Q: The target is a DUF433 domain-containing protein from unclassified Halobacteriales.

Target sequence: MARSETDGRPIVRTEGTLGGDPRIEGTRIGVHHVVYPILEGEYSIEHMVTVTYPDLSERDVLSALAYYIEHREEVDRVRRENDRVPENAITGPEDLPPELRSE

Starting nanobody, numbered sequentially along the chain: QVQLQESGGGLVQAGGSLRLSCAASGNIDSRHLMGWYRQAPGKEREFVAGILLNGITVYADSVKGRFTISRDNAKNTVYLQMNSLKPEDTAVYYCAVLRLFPESPGERKDYWGQGTQVTVSS

The two are predicted to dock like this:
């Protein structure tokens, strides 16, 4: 088989699916669901594809990261809009009081 | 605040190799990607490769398998090893340090090198 068949799935936008947010084709998993836990150091790529989203491949995660690098403002806006509910929840280390963050 | 020093461009025959280097000074943390973009005449600047502080690498599809990005964290230096070069790789290559996801609204600063010419002749 050609190596291209093991590449990550494309990132697509479809009205009516995740409000048109960029997502991994064939899933309801948005780029913003994938990239921020990786970038914040919360999950390794291996943990993400074996535990959190077992239907994704490492190449899917890398495709989402590549998309984010090229569309940072769009994806950051998507995250902010989707994090409005519930906005008071602790969703990552930066939401913690300073004394509860890393050493 | 970040300053970038690039080197390693030049003229090479198709099928050949080049290695680009980019030394960064200033404050770089886990919210930064260091990497390479390129711009060929008449085309828009495009992403080539990037590396995060934690070692995750990302590549454009057009260079996967041929280019390798690496980082020396002690020197804040990234390298782009370019193998199996093709005439379509001819471009000005820019080192970049990009700020990923905002810590504060409006505080996104990207830093760019001066560019180094890579020319691949057939």
């Amino acid at each position: 088989m050609a190596r291209s068949e093991t590449d990550g799935r494309p990132i697509v936008r479809t009205e009516g699916t995740l409000g048109g947010d960029p997502r991994i084709e064939g899933t309801r998993i948005g780029v913003h669901h994938v990239v921020y836990p990786i970038l914040e150091g919360e999950y390794s790529i291996e943990h993400m594809v074996t535990v959190t989203y077992p239907d994704l491949s490492e190449r899917d995660v890398l495709s989402a990261l590549a998309y984010y690098i090229e569309h940072r403002e769009e994806v950051d806006r998507v995250r902010r809009e989707n994090d409005r509910v519930p906005e008071n929840a602790i969703t990552g280390p930066e939401d913690l009081p300073p004394e509860l963050r890393s050493e | 605040q970040v300053q970038l020093q690039e080197s390693g461009g030049g003229l090479v025959q198709a099928g050949g190799s080049l290695r680009l280097s980019c030394a960064a000074s200033g404050n770089i943390d886990s919210r930064h990607l260091m990497g390479w973009y390129r711009q060929a005449p008449g085309k828009e600047r495009e992403f080539v490769a990037g590396i995060l502080l934690n070692g995750i690498t990302v590549y454009a599809d057009s260079v996967k398998g041929r280019f390798t990005i690496s980082r020396d964290n002690a020197k804040n230096t990234v390298y782009l090893q370019m193998n199996s070069l093709k005439p379509e790789d001819t471009a000005v290559y820019y080192c970049a340090v990009l700020r990923l996801f905002p810590e504060s609204p409006g505080e996104r600063k990207d830093y760019w090198g001066q560019g180094t010419q890579v020319t691949v002749s057939s």

A: Every structure and binding outcome here is computed, and none is measured.

Q: Is the nanobody a worse binder after mutating its Arg99 to Ser and Asp110 to Thr?

A: Yes, it is predicted to bind far worse. Both CDR3 residues originally engage the target's Arg72, Arg99 through a backbone hydrogen bond and Asp110 through a salt bridge. Threonine cannot supply that negative charge, which may contribute. The variant has no reliable pose, so the starting design remains the current lead.

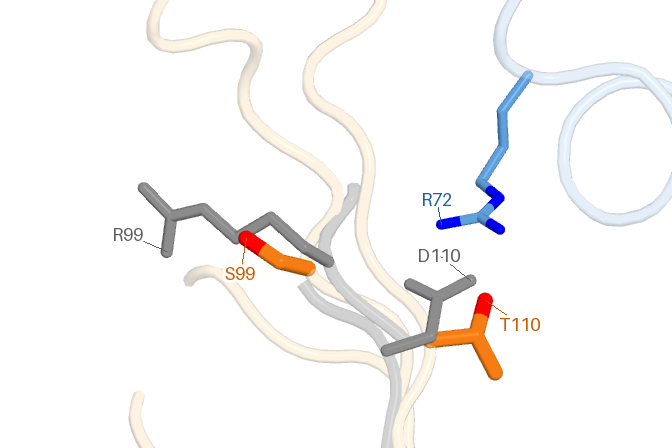
Arg99 to Ser and Asp110 to Thr are overlaid on the earlier pose near target Arg72, with old side chains gray, new ones orange and target residues blue. The close-ups each come from a single predicted structure, whose polar contacts are dashed; the text goes by what most predictions agree on, which may be fewer bonds.

Q: Is combining Ser30 to Tyr, Leu33 to Pro, Leu98 to Tyr and Arg108 to Met an upgrade?

A: No, it is a large predicted downgrade, with no dependable placement. In the current lead, Leu33 of CDR1 rests on target Ile69, Leu98 and Arg108 lie against target Arg72, and Arg108 pairs with target Asp76. Methionine cannot form that salt bridge, and proline may distort CDR1.

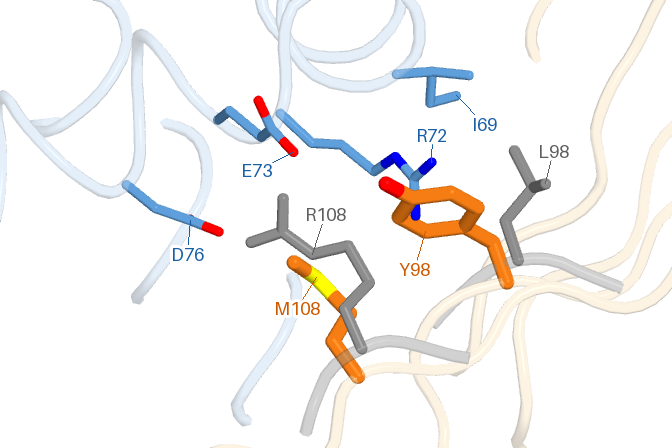
Arg108 to Met and Leu98 to Tyr are overlaid on the earlier pose beside target Ile69, Arg72, Glu73 and Asp76.

Q: In what direction, if any, would Leu98 to Phe with Arg108 to Gly move binding?

A: Sharply downward in the prediction, and the pose becomes uncertain. Glycine removes the side chain that touches target Arg72 and pairs with Asp76. It also removes a positive charge close to Arg72, but any relief from repulsion seems insufficient.

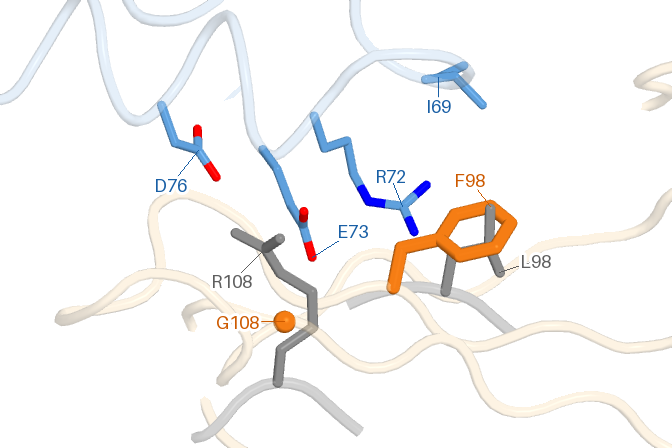
Arg108 to Gly and Leu98 to Phe appear with target Ile69, Arg72, Glu73 and Asp76.

Q: Does the nanobody bind worse with Leu98 to Phe and Phe101 to His?

A: Yes, predicted binding is worse, with no trustworthy pose. Phe101 in CDR3 normally sits against target Tyr36, Leu39 and Glu40 and makes a backbone hydrogen bond with Tyr68. Histidine is more polar and may suit that partly greasy patch less, though the extra bulk at 98 could also be responsible.

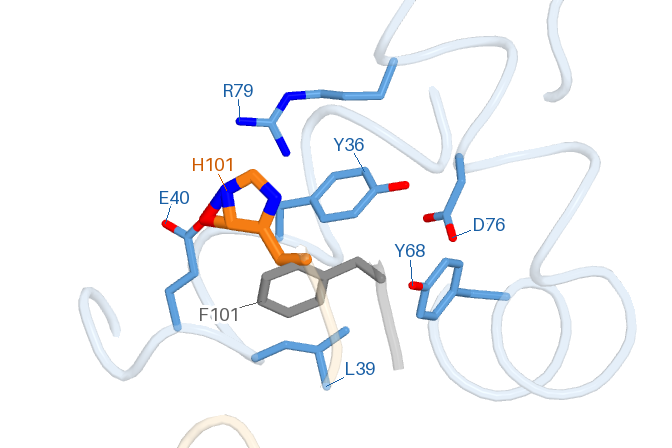
Phe101 to His is shown among target Tyr36, Leu39, Glu40 and Tyr68.

Q: Would Val58 to Phe plus Phe101 to Asp be an upgrade?

A: No, the model makes it a large downgrade and cannot place it with confidence. Val58 in CDR2 fits against Ala66 and Ile69 on a target helix, where a ring may be too big. Aspartate at 101 would trade hydrophobic packing for a negative charge near target Glu40.

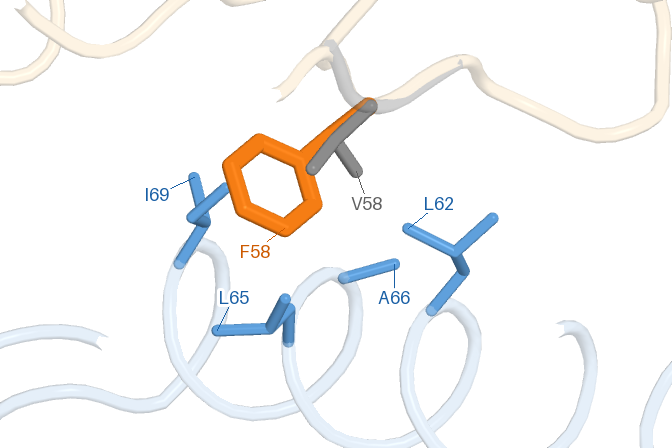
Val58 to Phe is overlaid on the earlier pose by target Leu62, Leu65, Ala66 and Ile69.

Q: Which way does binding go with Thr57 to Glu, Leu98 to Asp, Phe101 to Asn and Arg108 to Trp?

A: Far downward, by prediction, with no clear pose. Thr57 only grazes target Leu62, but the other three hold substantial contacts. Two hydrophobic side chains turn small and polar, and the salt bridge to target Asp76 becomes impossible. An aspartate that might pair with target Arg72 does not rescue the set.

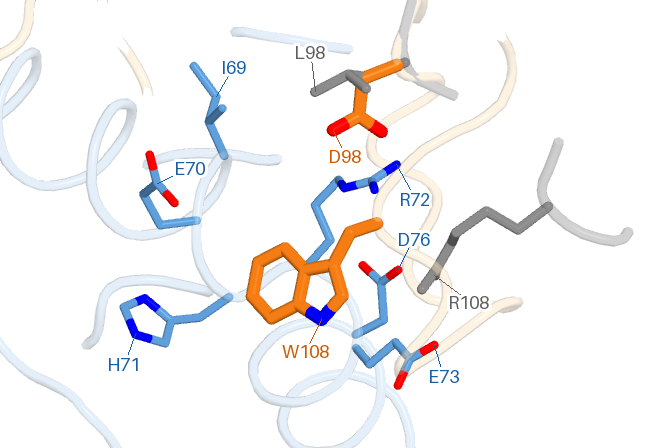
Arg108 to Trp and Leu98 to Asp are overlaid on the earlier pose near target Ile69, Arg72, Glu73 and Asp76.

Q: Is it a poorer binder after Ser30 to Trp and Val58 to Phe?

A: Yes, it is expected to bind worse, and its position is unresolved. Ser30 hardly reaches target Leu39, whereas Val58 lies directly on the helix. A second setback involving Phe58 suggests crowding, although the large tryptophan may share the blame.

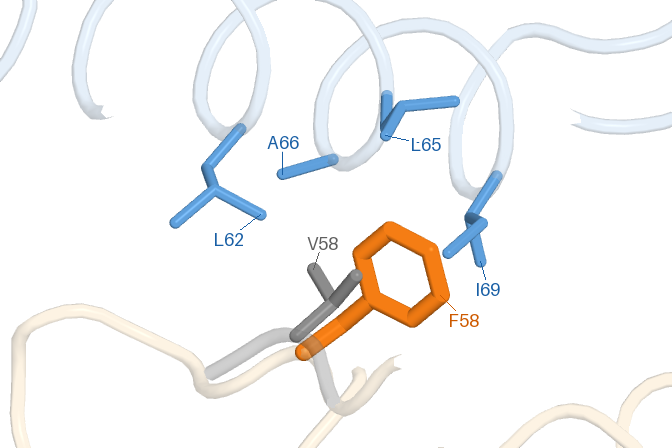
Val58 to Phe is shown against target Leu62, Leu65, Ala66 and Ile69.

Q: Do Thr57 to Ser, Val58 to Gln, Leu98 to Phe and Leu100 to Tyr make an upgrade?

A: No, they make a steep computed downgrade with no reliable pose. Glutamine brings a polar group to the target's nonpolar Ala66 and Ile69. Rings replace Leu98, next to target Arg72, and Leu100, against target Leu39 and Tyr68. The smaller aliphatic originals may simply fit better.

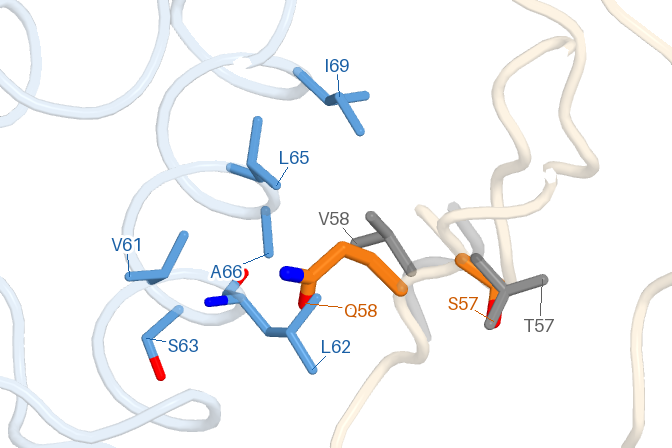
Val58 to Gln and Thr57 to Ser are overlaid on the earlier pose by target Leu62, Leu65, Ala66 and Ile69.

Q: Where do Leu98 to Trp and Pro102 to Glu take binding?

A: Downward, the prediction says. Trp98 keeps target Arg72 and adds Ile69, while Glu102 merely brushes target Arg80. However, the binder's Arg99 loses its backbone hydrogen bond to Arg72, and Phe101 exchanges target Leu39 for Arg79. The added contacts seem to come at the price of shifting the loop.

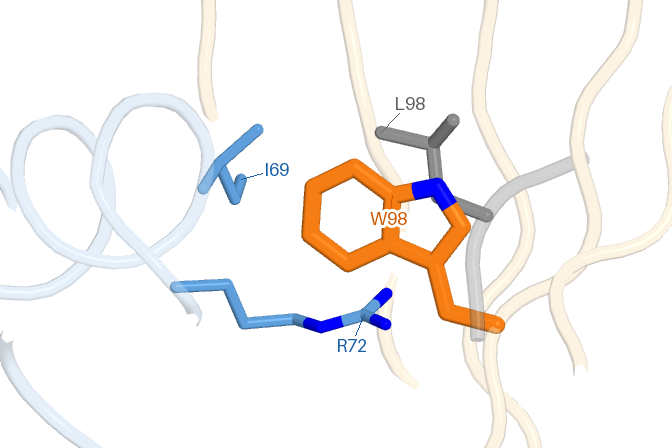
Leu98 to Trp appears beside target Ile69 and Arg72.

Q: Is binding worse with Ser30 to Leu, Thr57 to Asp, Leu100 to Ile and Phe101 to Leu?

A: Yes, it is modelled as worse. Ile100 and Leu101 keep their predecessors' packing partners, but the backbone hydrogen bond from 101 to target Tyr68 disappears. Leu30 finds no lasting contact, and Asp57 puts a charge near target Leu62. The lost bond may matter, though its cause is unclear.

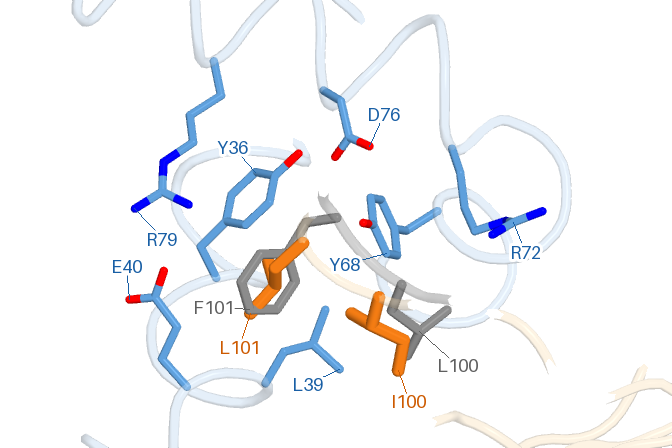
Phe101 to Leu and Leu100 to Ile are shown with target Tyr36, Leu39, Glu40 and Tyr68.

Q: Is Thr57 to Ala with Phe101 to Leu an upgrade?

A: Yes, it is a predicted upgrade and becomes the current lead. Leu101 retains target Tyr36, Leu39 and Glu40, this time with the Tyr68 hydrogen bond, and Ala57 still just skims target Leu62. These contacts do not explain the gain. They do suggest that 101 needs no ring, and that the previous setback involves Leu101's companion mutations.

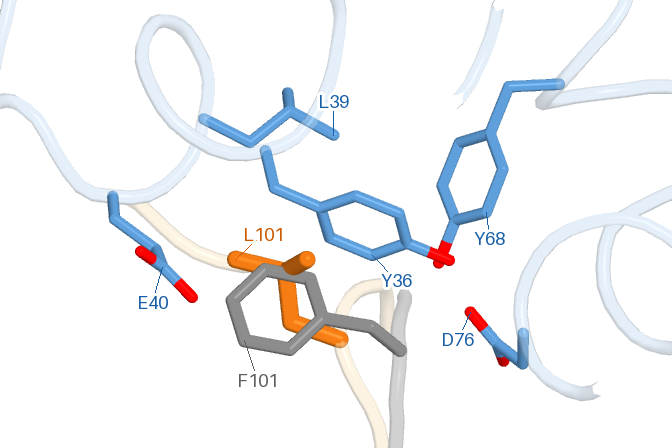
Phe101 to Leu is shown among target Tyr36, Leu39, Glu40 and Tyr68.

Q: In what direction would Leu101 to Tyr, Pro102 to Val, Gly106 to Ser and Lys109 to Glu move binding?

A: Upward in the prediction, making this variant the current lead. Tyr101 keeps target Tyr36 and the Tyr68 hydrogen bond but leaves Leu39 and Glu40 for Asp76, Arg79 and Arg80. A ring with a hydroxyl plausibly suits those charged neighbours. Where Pro102 only rested on Asp76, Val102 makes backbone hydrogen bonds with Asp76 and Arg80, perhaps helped by the amide hydrogen that proline lacks.

The binder's Pro105 also gains packing on target Glu73, and Arg108 forms a salt bridge with it. Ser106 and Glu109 make no steady contact. The credit belongs to the four mutations as a set.

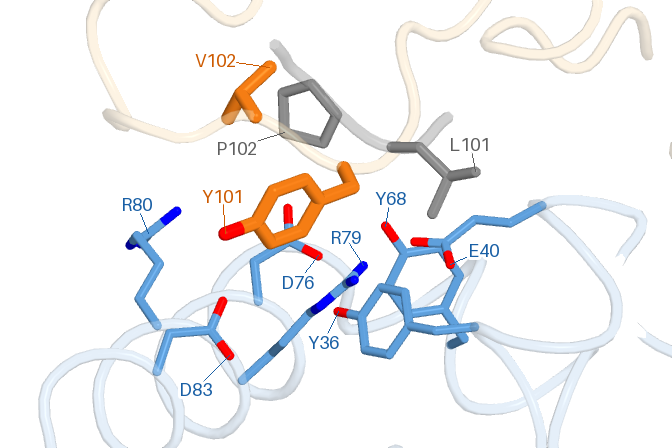
Leu101 to Tyr and Pro102 to Val appear with target Tyr36, Tyr68, Asp76, Arg79 and Arg80.

Q: Does it bind worse after Leu33 to Met, Asn54 to Lys, Ile56 to Val and Glu103 to Asp?

A: Yes, predicted binding falls. Met33 still meets target Ile69, Val56 still meets target Ile45, and 54 and 103 stay peripheral. The losses are elsewhere: Val102 gives up both backbone hydrogen bonds, and Pro105 leaves target Glu73. Even mostly conservative mutations can apparently unsettle CDR3.

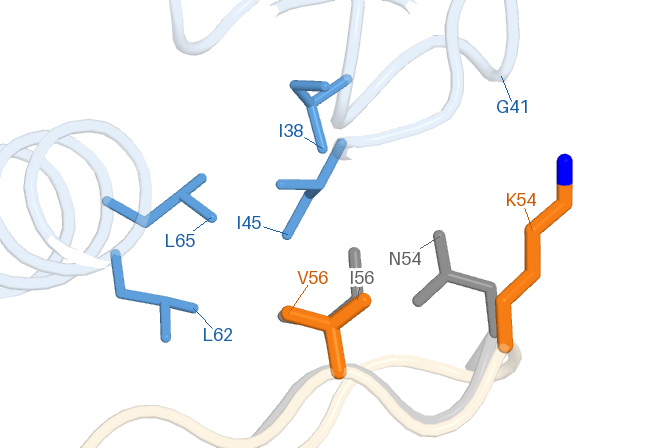
Ile56 to Val and Asn54 to Lys are shown near target Ile38, Gly41 and Ile45.

Q: Are Ile56 to Glu, Leu98 to Gly, Arg99 to His and Pro105 to Gly an upgrade?

A: No, they are a large predicted downgrade, without a credible pose. Glutamate puts a charge where Ile56 meets the target's hydrophobic Ile45. The glycines remove side chains lying on target Arg72, Glu73 and Arg80 and probably loosen CDR3, which could also endanger the backbone hydrogen bond at 99.

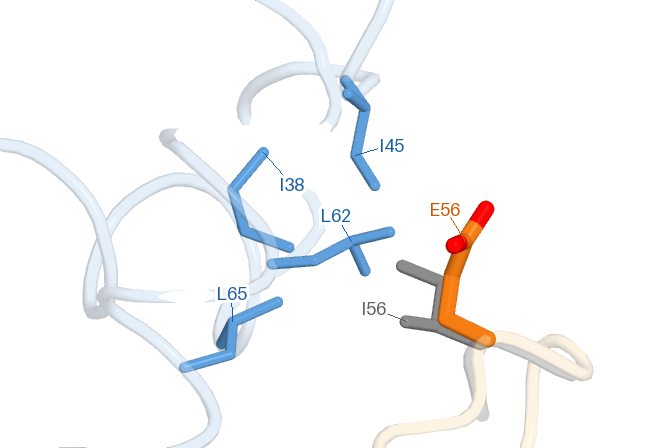
Ile56 to Glu is overlaid on the earlier pose among target Ile38, Ile45, Leu62 and Leu65.

Q: How would Val58 to Asn and Tyr101 to Arg shift binding?

A: Far downward, as computed. Asn58 only skims the helix where valine packed on target Ala66 and Ile69. Arg101 keeps the Tyr68 hydrogen bond but returns to target Leu39 and Glu40, perhaps repelled by Arg79 and Arg80. The binder's Arg108 also loses target Arg72 and Asp76, and Pro105 loses Glu73.

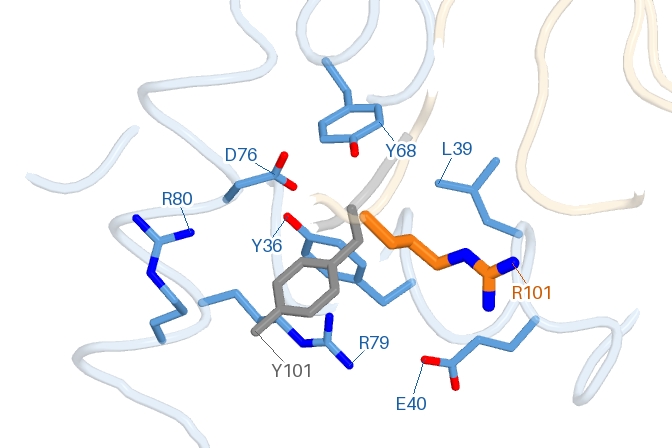
Tyr101 to Arg appears with target Tyr36, Leu39, Glu40, Tyr68, Arg79 and Arg80.

Q: Is the nanobody a worse binder with Leu33 to Ala, Leu52 to Ile, Leu100 to Glu and Tyr101 to Phe?

A: Yes, it is predicted to be far worse, and it docks differently. Ala33 moves from target Ile69 to Leu62, and Ile52 from Leu39 to Leu65, Ala66 and Ile69. Glu100 and Phe101 abandon target Tyr68 for sites around Ile11. Phe101 is compatible with the original pose, so shrinking 33, branching 52 or charging 100 is the likelier cause.

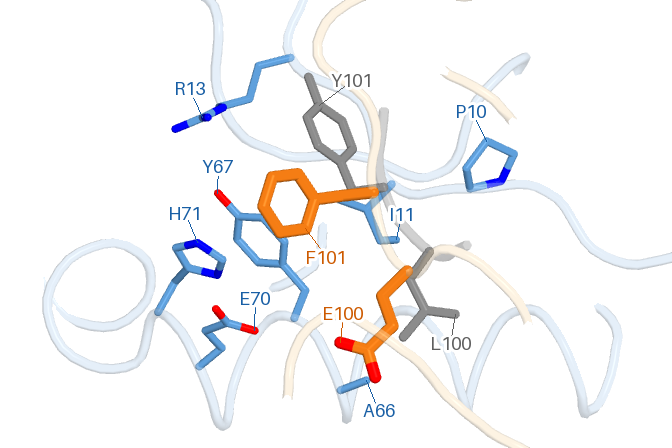
Tyr101 to Phe and Leu100 to Glu are shown near target Ile11, Ala66 and Tyr67, with the old binder laid onto the variant's pose.

Q: Is it an upgrade to make Leu52 to Phe, Leu98 to Phe, Glu103 to Gln and Asp110 to Gly?

A: No, it is a large modelled downgrade, with no settled pose. Rings may crowd Leu52's site on target Leu39 and Leu98's on target Arg72. Glycine also removes Asp110's salt bridge to Arg72, while Glu103 has little contact to lose.

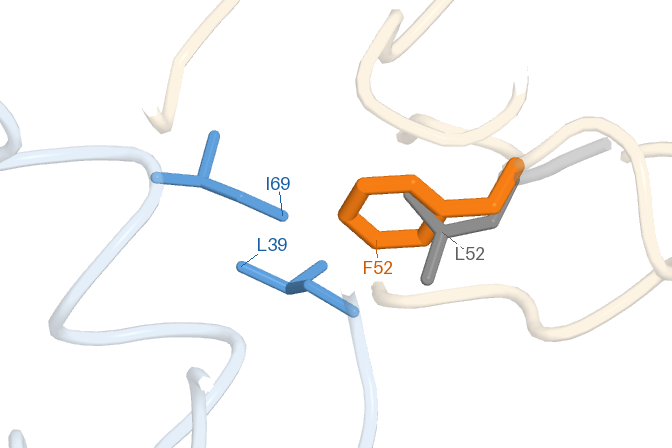
Leu52 to Phe is overlaid on the earlier pose near target Leu39 and Ile69.

Q: Which design comes out best overall?

A: The one carrying Thr57 to Ala, Phe101 to Tyr, Pro102 to Val, Gly106 to Ser and Lys109 to Glu. It is predicted to bind far better than the start, with moderate confidence in the interface.

Final sequence: QVQLQESGGGLVQAGGSLRLSCAASGNIDSRHLMGWYRQAPGKEREFVAGILLNGIAVYADSVKGRFTISRDNAKNTVYLQMNSLKPEDTAVYYCAVLRLYVESPSEREDYWGQGTQVTVSS

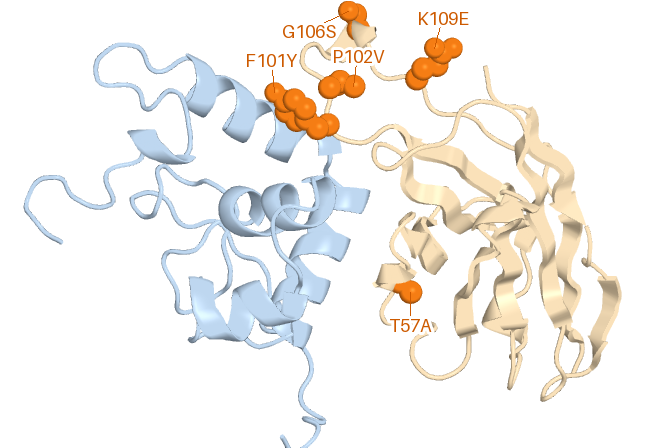
The whole final complex shows the target in pale blue, the binder in pale orange and side chains that differ from the start as orange spheres.

Q: What does this target want from a binder?

A: The predictions favor hydrophobic cover for its helical face: binder Leu33, framework Phe47 and Val58 on target Ile69, Leu52 on Leu39, Ile56 on Ile45, and Leu100 on Tyr68. Around target Arg72, they favor the binder's Leu98, the backbone bond at 99 and an acidic residue at 110, with Arg108 bridging to target Glu73 and Asp76. At the CDR3 tip, they favor Tyr101, Val102 and Pro105 meeting the target's charged stretch from Glu73 to Arg80, with 101 still bonded to Tyr68.

They disfavor bulky or polar residues at 58, replacing Leu98, charges at 56, 100 or 101, and losing the salt bridges at 108 and 110. Since every variant combines mutations, these preferences for individual positions remain inferences.